# Editing a nanobody against a Gemmata TIGR02996 protein

The target is a TIGR02996 domain-containing protein from Gemmata, possibly represented here by a single domain.

Target sequence: MNEREALLRAICDNPDDDTPRLVFADWLQENGDEARAEFIRVSCAMRTPDLPDAEFRAISARAEHLRRTHGSDWKYELPQMPLSVMYSTQHRYVPPGLQWGEFRRGFIESVRITDEGIALFLKDQDRIFATTPIREIDIGRSKIPSSRGTFRSFRYFHRIEVICNTLNQEWGWGARPQIAAFLDYPQLSRLRAVHLIGDARGLAEAEPVLRPILGDRLILTLEIIHPRRR

The site spans helices, strands and loops, mixing charged side chains with hydrophobic patches.

Starting nanobody: QVQLVESGGGLVQAGGSLRLSCAASGFNVVFYTMWWYRQAPGKEREWVAAIEGSDGITWYADSVKGRFTISRDNAKNTVYLQMNSLKPEDTAVYYCNVDGDYLGDGGEDYWGQGTQVTVSA

Co-folded model of the target and the binder:
């Protein structure tokens, strides 16, 4: 394991601690990546208690500038969906099946996954969990049914704290396979939270299956389709 | 499809309170930074408050610190802005916002339609 890999491992093993992140920033600056080093430092500094408004605006503006300028390059250390599945030409944007979340204290800690993105995530888990402290997974509504056993294939389940699943109930099976898939999650009761978003039927199906295991950590959200504005 | 719908605005006397709501659909608010902005007539839109991701870290503009509280109800996928000790200077249209880059749009941020808050002397 080289020095860069060891420093990233310390971050990923200690996601709540700023010290490993700041040590990595020092290493980056010494090794010629001043932009990433500055981004980590300013992103951590934004969390300082009682920042004056002017200082917060200056620090956040700097962080946003660095993110806009370099963020795509930094995300390329992570797997990316092939271009052929990212957009429709029919006046709609189709979100990519694998979407990396916001940078928090210099690093991506969450990912949104749908459709073919599930397979890519599973295939590349070792790379993902060696690169950034992922702790939150948002499984969005998919046009393709989630494969059964998906959670059995998670090798880094001990790093995950929160899972959200937007249930797709348009299939003939309803939401039951997606709900049952959680029973395959290793040590499900250790998750800090599980969020399910769905219609009344899907949520009612989830309650007797998952509530006994998760208690108050199961959060059920009724999906309300808002009227479109004209 | 991402949508944001604000509500709860109205007319209130100085010193009064209002609670604004932003109901979100198409994404889970707990995983994204959600913002409140406001725009008074003839002025540029300005940020008011933000709540970050699952950690729930909050930030406030100096002009509203101690008076306004941003919060959310994850079961309702809704973000709130509790506004206390309202002043005539708080009169504006209030908007909620999420960054479109994080939702795969590649384009503009998502904004609600806005809700009018009017504070009379």
């Amino acid at each position: 394991m080289n020095e860069r890999e060891a420093l990233l491992r310390a971050i990923c093993d200690n996601p709540d601690d700023d010290t490993p992140r700041l040590v990595f920033a020092d290493w980056l600056q010494e090794n010629g990546d001043e932009a990433r080093a500055e981004f980590i430092r300013v992103s951590c500094a934004m969390r300082t208690p009682d920042l004056p408004d002017a200082e917060f605006r200056a620090i956040s503006a700097r962080a946003e500038h660095l993110r806009r300028t370099h963020g795509s390059d930094w995300k390329y250390e992570l797997p990316q969906m092939p271009l052929s599945v990212m957009y429709s030409t029919q006046h709609r944007y189709v979100p990519p099946g694998l979407q990396w979340g916001e940078f928090r204290r210099g690093f991506i800690e969450s990912v949104r996954i749908t459709d073919e993105g599930i397979a890519l995530f599973l295939k590349d888990q070792d790379r993902i969990f060696a690169t950034t402290p992922i702790r939150e997974i948002d499984i969005g509504r998919s046009k393709i049914p989630s494969s059964r056993g998906t959670f059995r294939s998670f090798r880094y389940f001990h790093r995950i704290e929160v899972i959200c699943n937007t249930l797709n109930q348009e299939w003939g099976w309803g939401a039951r396979p997606q709900i049952a898939a959680f029973l395959d999650y290793p040590q499900l009761s250790r998750l800090r939270a599980v969020h399910l978003i769905g219609d009344a039927r899907g949520l009612a199906e989830a309650e007797p299956v998952l509530r006994p295991i998760l208690g108050d950590r199961l959060i059920l959200t009724l999906e309300i389709i808002h009227p479109r504005r004209r | 499809q991402v949508q944001l719908v604000e509500s709860g605005g109205g007319l209130v006397q100085a010193g009064g309170s209002l609670r604004l709501s932003c109901a979100a659909s198409g994404f889970n608010v707990v995983f994204y930074t959600m913002w409140w902005y406001r725009q008074a007539p003839g002025k540029e839109r300005e940020w008011v408050a933000a709540i970050e991701g699952s950690d729930g870290i909050t930030w406030y503009a100096d002009s509203v610190k101690g008076r306004f509280t941003i919060s959310r109800d994850n079961a309702k996928n809704t973000v709130y802005l509790q506004m206390n000790s309202l002043k005539p200077e708080d009169t504006a249209v209030y908007y909620c916002n999420v960054d479109g880059d994080y939702l795969g749009d590649g384009g503009e941020d998502y904004w609600g339609q806005g809700t009018q808050v009017t504070v009379s002397a």

Numbering runs sequentially along each chain, without an antibody scheme. Initially, the binder's CDR1 lies against the strands carrying target Val162 and Cys164, CDR2 reaches target Arg47 and Phe56, and CDR3 meets target Arg67. All structures and effects on binding are computed, and none is measured. Each candidate is built from and compared with the reference, the best design so far.

## 1. Asp99→Pro

Asp99→Pro in CDR3 gives higher predicted affinity. The aspartate forms a salt bridge with target Arg67 but sits near the like-charged target Glu64. Proline only grazes target Arg67 and Arg68, while binder Asp101 gains a salt bridge to the latter.

Proline restricts the backbone and may set the loop favorably. Charge relief is a less certain explanation, since binder Asp109 now approaches target Glu64. This candidate becomes the reference.

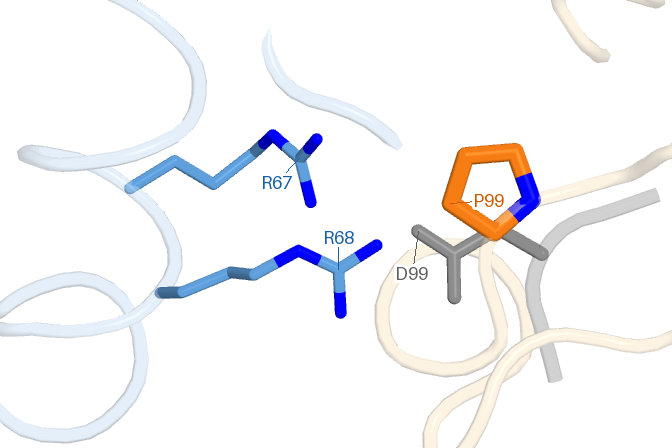
Asp99→Pro, with the old side chain in gray, the new one in orange, and target Arg67 and Arg68 in blue. These views use one predicted model apiece and draw its polar contacts as dashes; the discussion ignores those that don't recur across predictions.

## 2. Ser54→Pro

Ser54→Pro in CDR2 ranks worse. Serine hydrogen-bonds to target Arg104 and Glu136, whereas proline, lacking a hydroxyl, simply rests against target Glu136 and Val162. Binder Asp55 also switches its salt bridge from target Arg47 to Arg192. The added packing probably cannot repay the lost hydrogen bonds, and the edit is dropped.

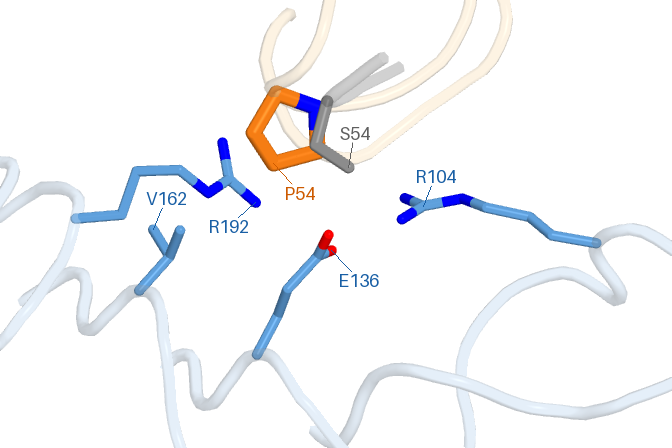
Ser54→Pro beside target Arg104, Glu136, Val162 and Arg192.

## 3. Ser54→Asp, Tyr102→Leu, Gly104→Leu

Combining Ser54→Asp in CDR2 with Tyr102→Leu and Gly104→Leu in CDR3 is predicted to be very harmful. In the reference, binder Ser54 bonds to target Glu136, binder Tyr102 lies against target Arg67 and Glu102, and binder Gly104 brushes target Gln99.

The candidate cannot be placed reliably, so its contacts are unknown. Aspartate might repel target Glu136, but no edit can be blamed alone. The reference stands.

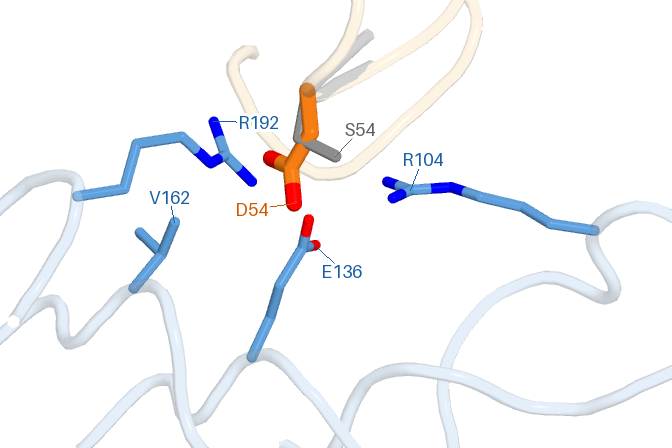
Ser54→Asp laid onto the reference pose, near target Arg104, Glu136 and Arg192.

## 4. Ser54→Thr

Ser54→Thr is predicted to be harmless, ranking about level with the reference. Threonine keeps the hydrogen bond to target Glu136 and adds packing there, but loses the bond to target Arg104. Set beside the proline result, this suggests that a small hydroxyl side chain suits the position. Serine stays in the reference.

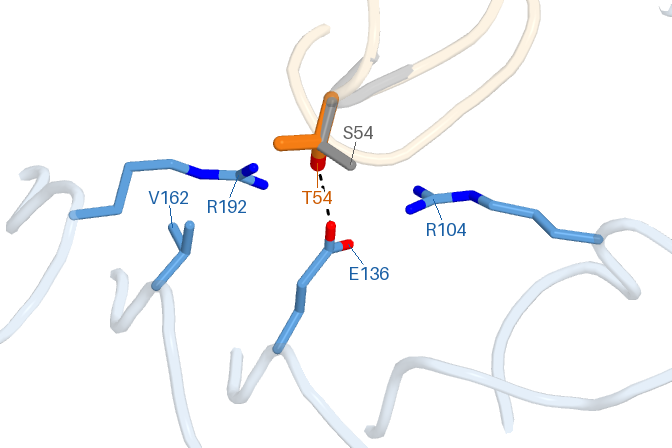
Ser54→Thr with target Arg104, Glu136, Val162 and Arg192.

## 5. Gly26→Lys

With Gly26→Lys in CDR1, predicted affinity is far lower. The glycine has no stable target contact in the reference, and the candidate's placement is uncertain, so contacts do not explain the loss. The loop may need glycine's backbone freedom or lack room for lysine. Glycine is retained.

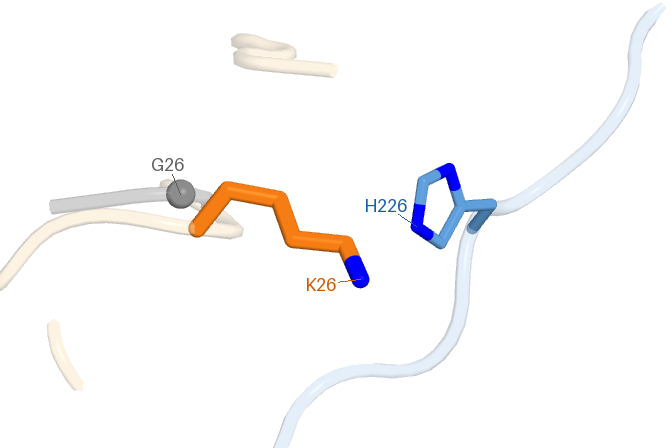
Gly26→Lys shown with target His226.

## 6. Phe31→Trp, Tyr32→His, Tyr102→Phe

The candidate carrying Phe31→Trp and Tyr32→His in CDR1 and Tyr102→Phe in CDR3 ranks far worse. Binder Phe31 normally nestles against target Glu136, Asp138, Val162 and Cys164. Binder Tyr32 skims target Glu102 and Arg104, while binder Tyr102 leans on target Arg67 and Glu102.

No dependable pose emerges. Tryptophan could be too bulky, or a tyrosine hydroxyl could matter, but these effects are not separated. All three edits are discarded.

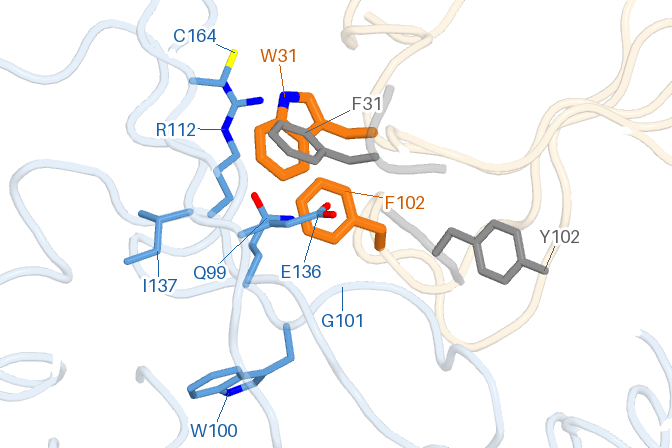
Phe31→Trp and Tyr102→Phe amid target residues including Gln99, Gly101, Glu136 and Cys164.

## 7. Asn28→Phe, Asp101→Asn, Tyr102→His

Together, Asn28→Phe in CDR1 and Asp101→Asn and Tyr102→His in CDR3 are expected to hurt greatly. In the reference, binder Asn28 lightly meets target Cys164, His195 and Ile197, and binder Asp101 forms salt bridges with target Arg67 and Arg68.

Asparagine removes the charge behind those bridges, and histidine shrinks the neighboring ring. Either could contribute, as could the bulky phenylalanine, but there is no trustworthy pose to consult. The reference is unchanged.

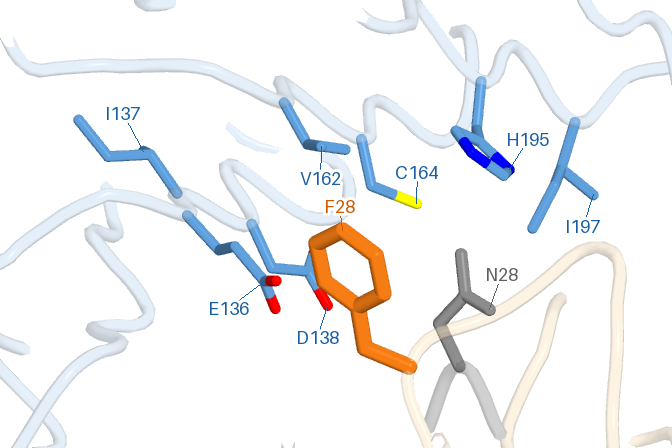
Asn28→Phe near target Asp138, Cys164, His195 and Ile197.

## 8. Gly53→Lys

Gly53→Lys in CDR2 sharply lowers predicted affinity. Glycine sits just within reach of target Glu102 and Arg104, and the lysine variant finds no convincing position on the target. A long, positive side chain may crowd this spot or repel the arginine, despite the nearby glutamate. The edit is dropped.

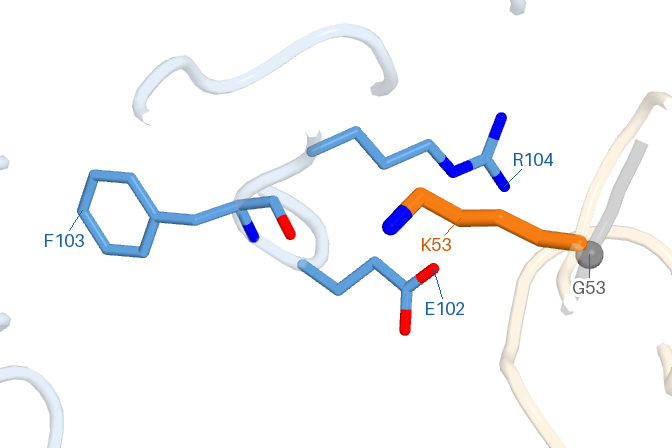
Gly53→Lys superimposed on the reference pose beside target Glu102, Phe103 and Arg104.

## 9. Asn28→Pro, Tyr32→Phe, Met34→Val

The CDR1 edits Asn28→Pro, Tyr32→Phe and Met34→Val leave predicted affinity about the same. Marginal contacts give way to firmer ones, with proline against target Asp138 and Cys164 and phenylalanine against target Glu102. Binder position 34 has no persistent contact either way.

Binder Gly26 gains a backbone hydrogen bond to target Arg112, but binder Asp101 loses its bridge to target Arg68. Gains and losses may cancel, and the edits are not carried forward.

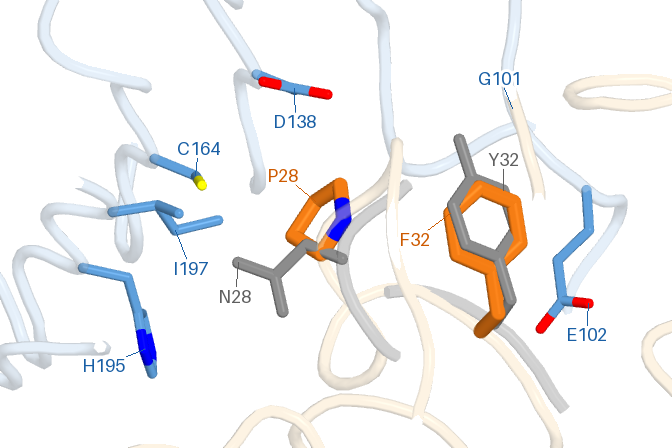
Asn28→Pro and Tyr32→Phe with target Glu102, Asp138, Cys164 and His195.

## 10. Thr33→His, Trp59→Ile, Pro99→Tyr

Thr33→His, Trp59→Ile and Pro99→Tyr, one in each CDR, are jointly predicted to be very harmful. In the reference, binder Thr33 hydrogen-bonds to target Glu102 through both backbone and side chain. Binder Trp59 bonds to the backbone of target Met46 and presses against target Phe56.

Isoleucine lacks tryptophan's broad ring and its NH donor, histidine changes the hydrogen-bond geometry, and tyrosine removes proline's constraint. With the pose unresolved, their shares of the loss are unknown. None is kept.

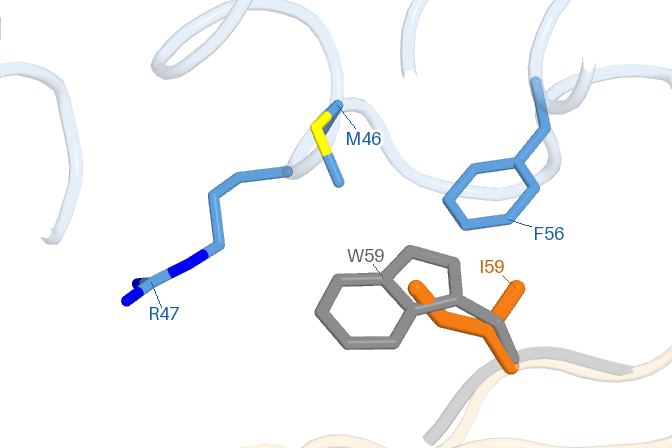
Trp59→Ile laid onto the reference pose beside target Met46, Arg47 and Phe56.

## 11. Val30→Phe

Val30→Phe in CDR1 is predicted to be helpful. Valine contacts target His195, and phenylalanine keeps that contact while extending to target Val162. Fuller coverage of this partly hydrophobic surface plausibly outweighs the loss of the hydrogen bond between binder Ser54 and target Arg104. The candidate becomes the reference, carrying Phe30 alongside Pro99.

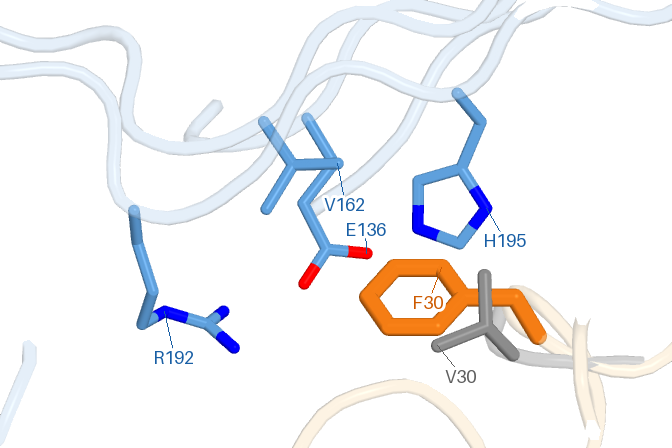
Val30→Phe beside target Glu136, Val162, Arg192 and His195.

## 12. Gly104→Asn

Gly104→Asn in CDR3 ranks about the same as the reference. Like glycine, asparagine makes only glancing contact with target Gln99, so the side chain seems to add little. Binder Gly107 gains a backbone hydrogen bond to target Arg68 without evident benefit. The reference keeps glycine.

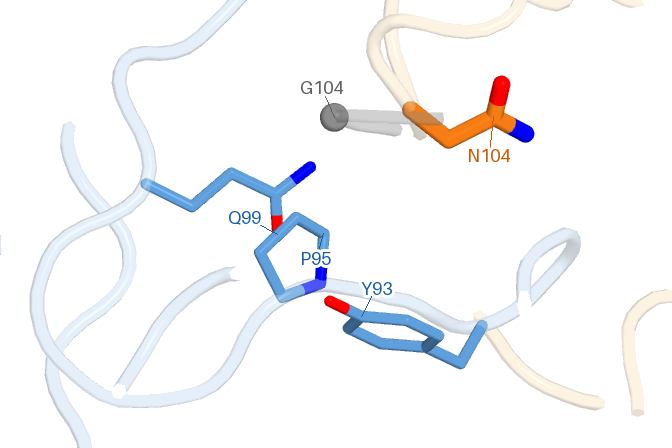
Gly104→Asn near target Tyr93, Pro95 and Gln99.

## 13. Phe31→Gly

Predicted affinity is far lower with Phe31→Gly. The backbone hydrogen bond to target Arg104 survives, but packing against target Glu136, Asp138 and Cys164 disappears with the ring. New contacts elsewhere, including binder Trp35 against target Phe56, do not compensate. This CDR1 position apparently needs a side chain to fill the space, and glycine may also loosen the loop. The edit is discarded.

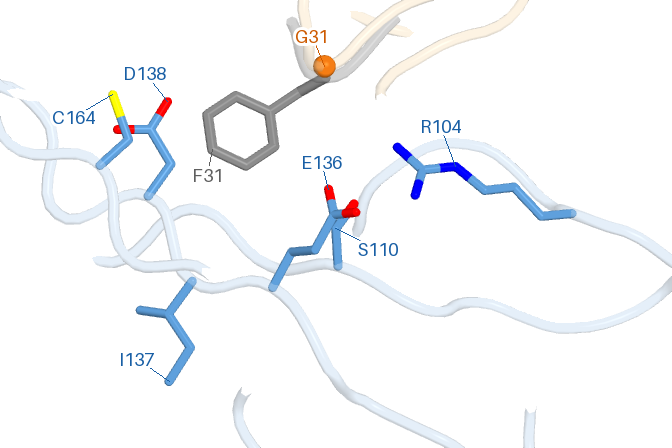
Phe31→Gly with target Arg104, Glu136, Asp138 and Cys164.

## 14. Phe31→Leu, Ser54→Thr, Asp55→Ser

Phe31→Leu in CDR1, with Ser54→Thr and Asp55→Ser in CDR2, ranks better. Leucine preserves the backbone bond to target Arg104 and the packing that glycine loses, so an aromatic ring appears unnecessary.

Threonine keeps serine's hydrogen bonds to target Glu136 and Arg192, adds one to target Arg104, and fits against the glutamate. Binder Ser55 gives up the salt bridge to target Arg47. Elsewhere, binder Asp101 loses its bridge to target Arg68 and gains a backbone bond to target Lys75.

Ser54→Thr alone is neutral on an earlier reference, so the gain can be credited only to the combination. All three edits are kept.

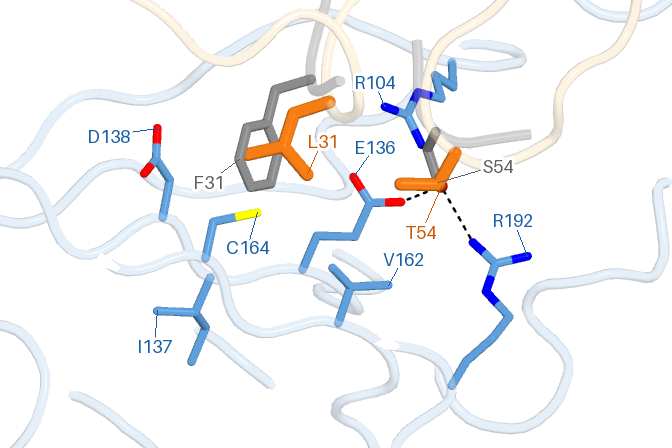
Phe31→Leu and Ser54→Thr among target Arg104, Glu136, Asp138, Cys164 and Arg192.

## The resulting design

Candidate 14 is the best overall, carrying Val30→Phe, Phe31→Leu, Ser54→Thr, Asp55→Ser and Asp99→Pro. It ranks far better than the start, and its interface is predicted with confidence.

Final nanobody: QVQLVESGGGLVQAGGSLRLSCAASGFNVFLYTMWWYRQAPGKEREWVAAIEGTSGITWYADSVKGRFTISRDNAKNTVYLQMNSLKPEDTAVYYCNVPGDYLGDGGEDYWGQGTQVTVSA

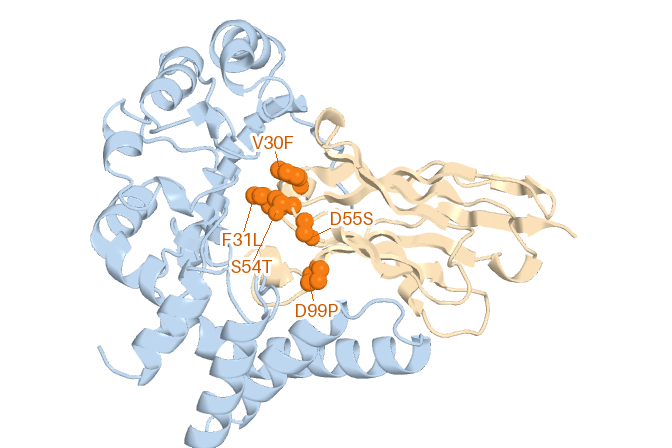
The whole final complex, with the target in pale blue, the binder in pale orange, and side chains that differ from the start as orange spheres.

## What this target wants from a binder

The predictions favor hydrophobic CDR1 side chains against the target's strands. Phenylalanine at binder position 30 covers target Val162 and, in the final design, Ala193. Leucine or phenylalanine at binder position 31 fills the space by target Glu136, Asp138 and Cys164.

In CDR2, they favor serine or threonine at position 54, offering a hydroxyl to target Glu136 and nearby arginines, while the charge at binder position 55 appears dispensable in the final combination. In CDR3, proline is preferred to aspartate at position 99.

The modelled interface also retains binder Thr33 bonded to target Glu102, binder Trp59 against target Phe56, and the binder's acidic Asp101 and aromatic Tyr102 at target Arg67. Keeping these is prudent, although they are edited only in combinations.

The predictions disfavor lysine in place of binder Gly26 or Gly53, proline at binder position 54, and removal of the side chain at binder position 31.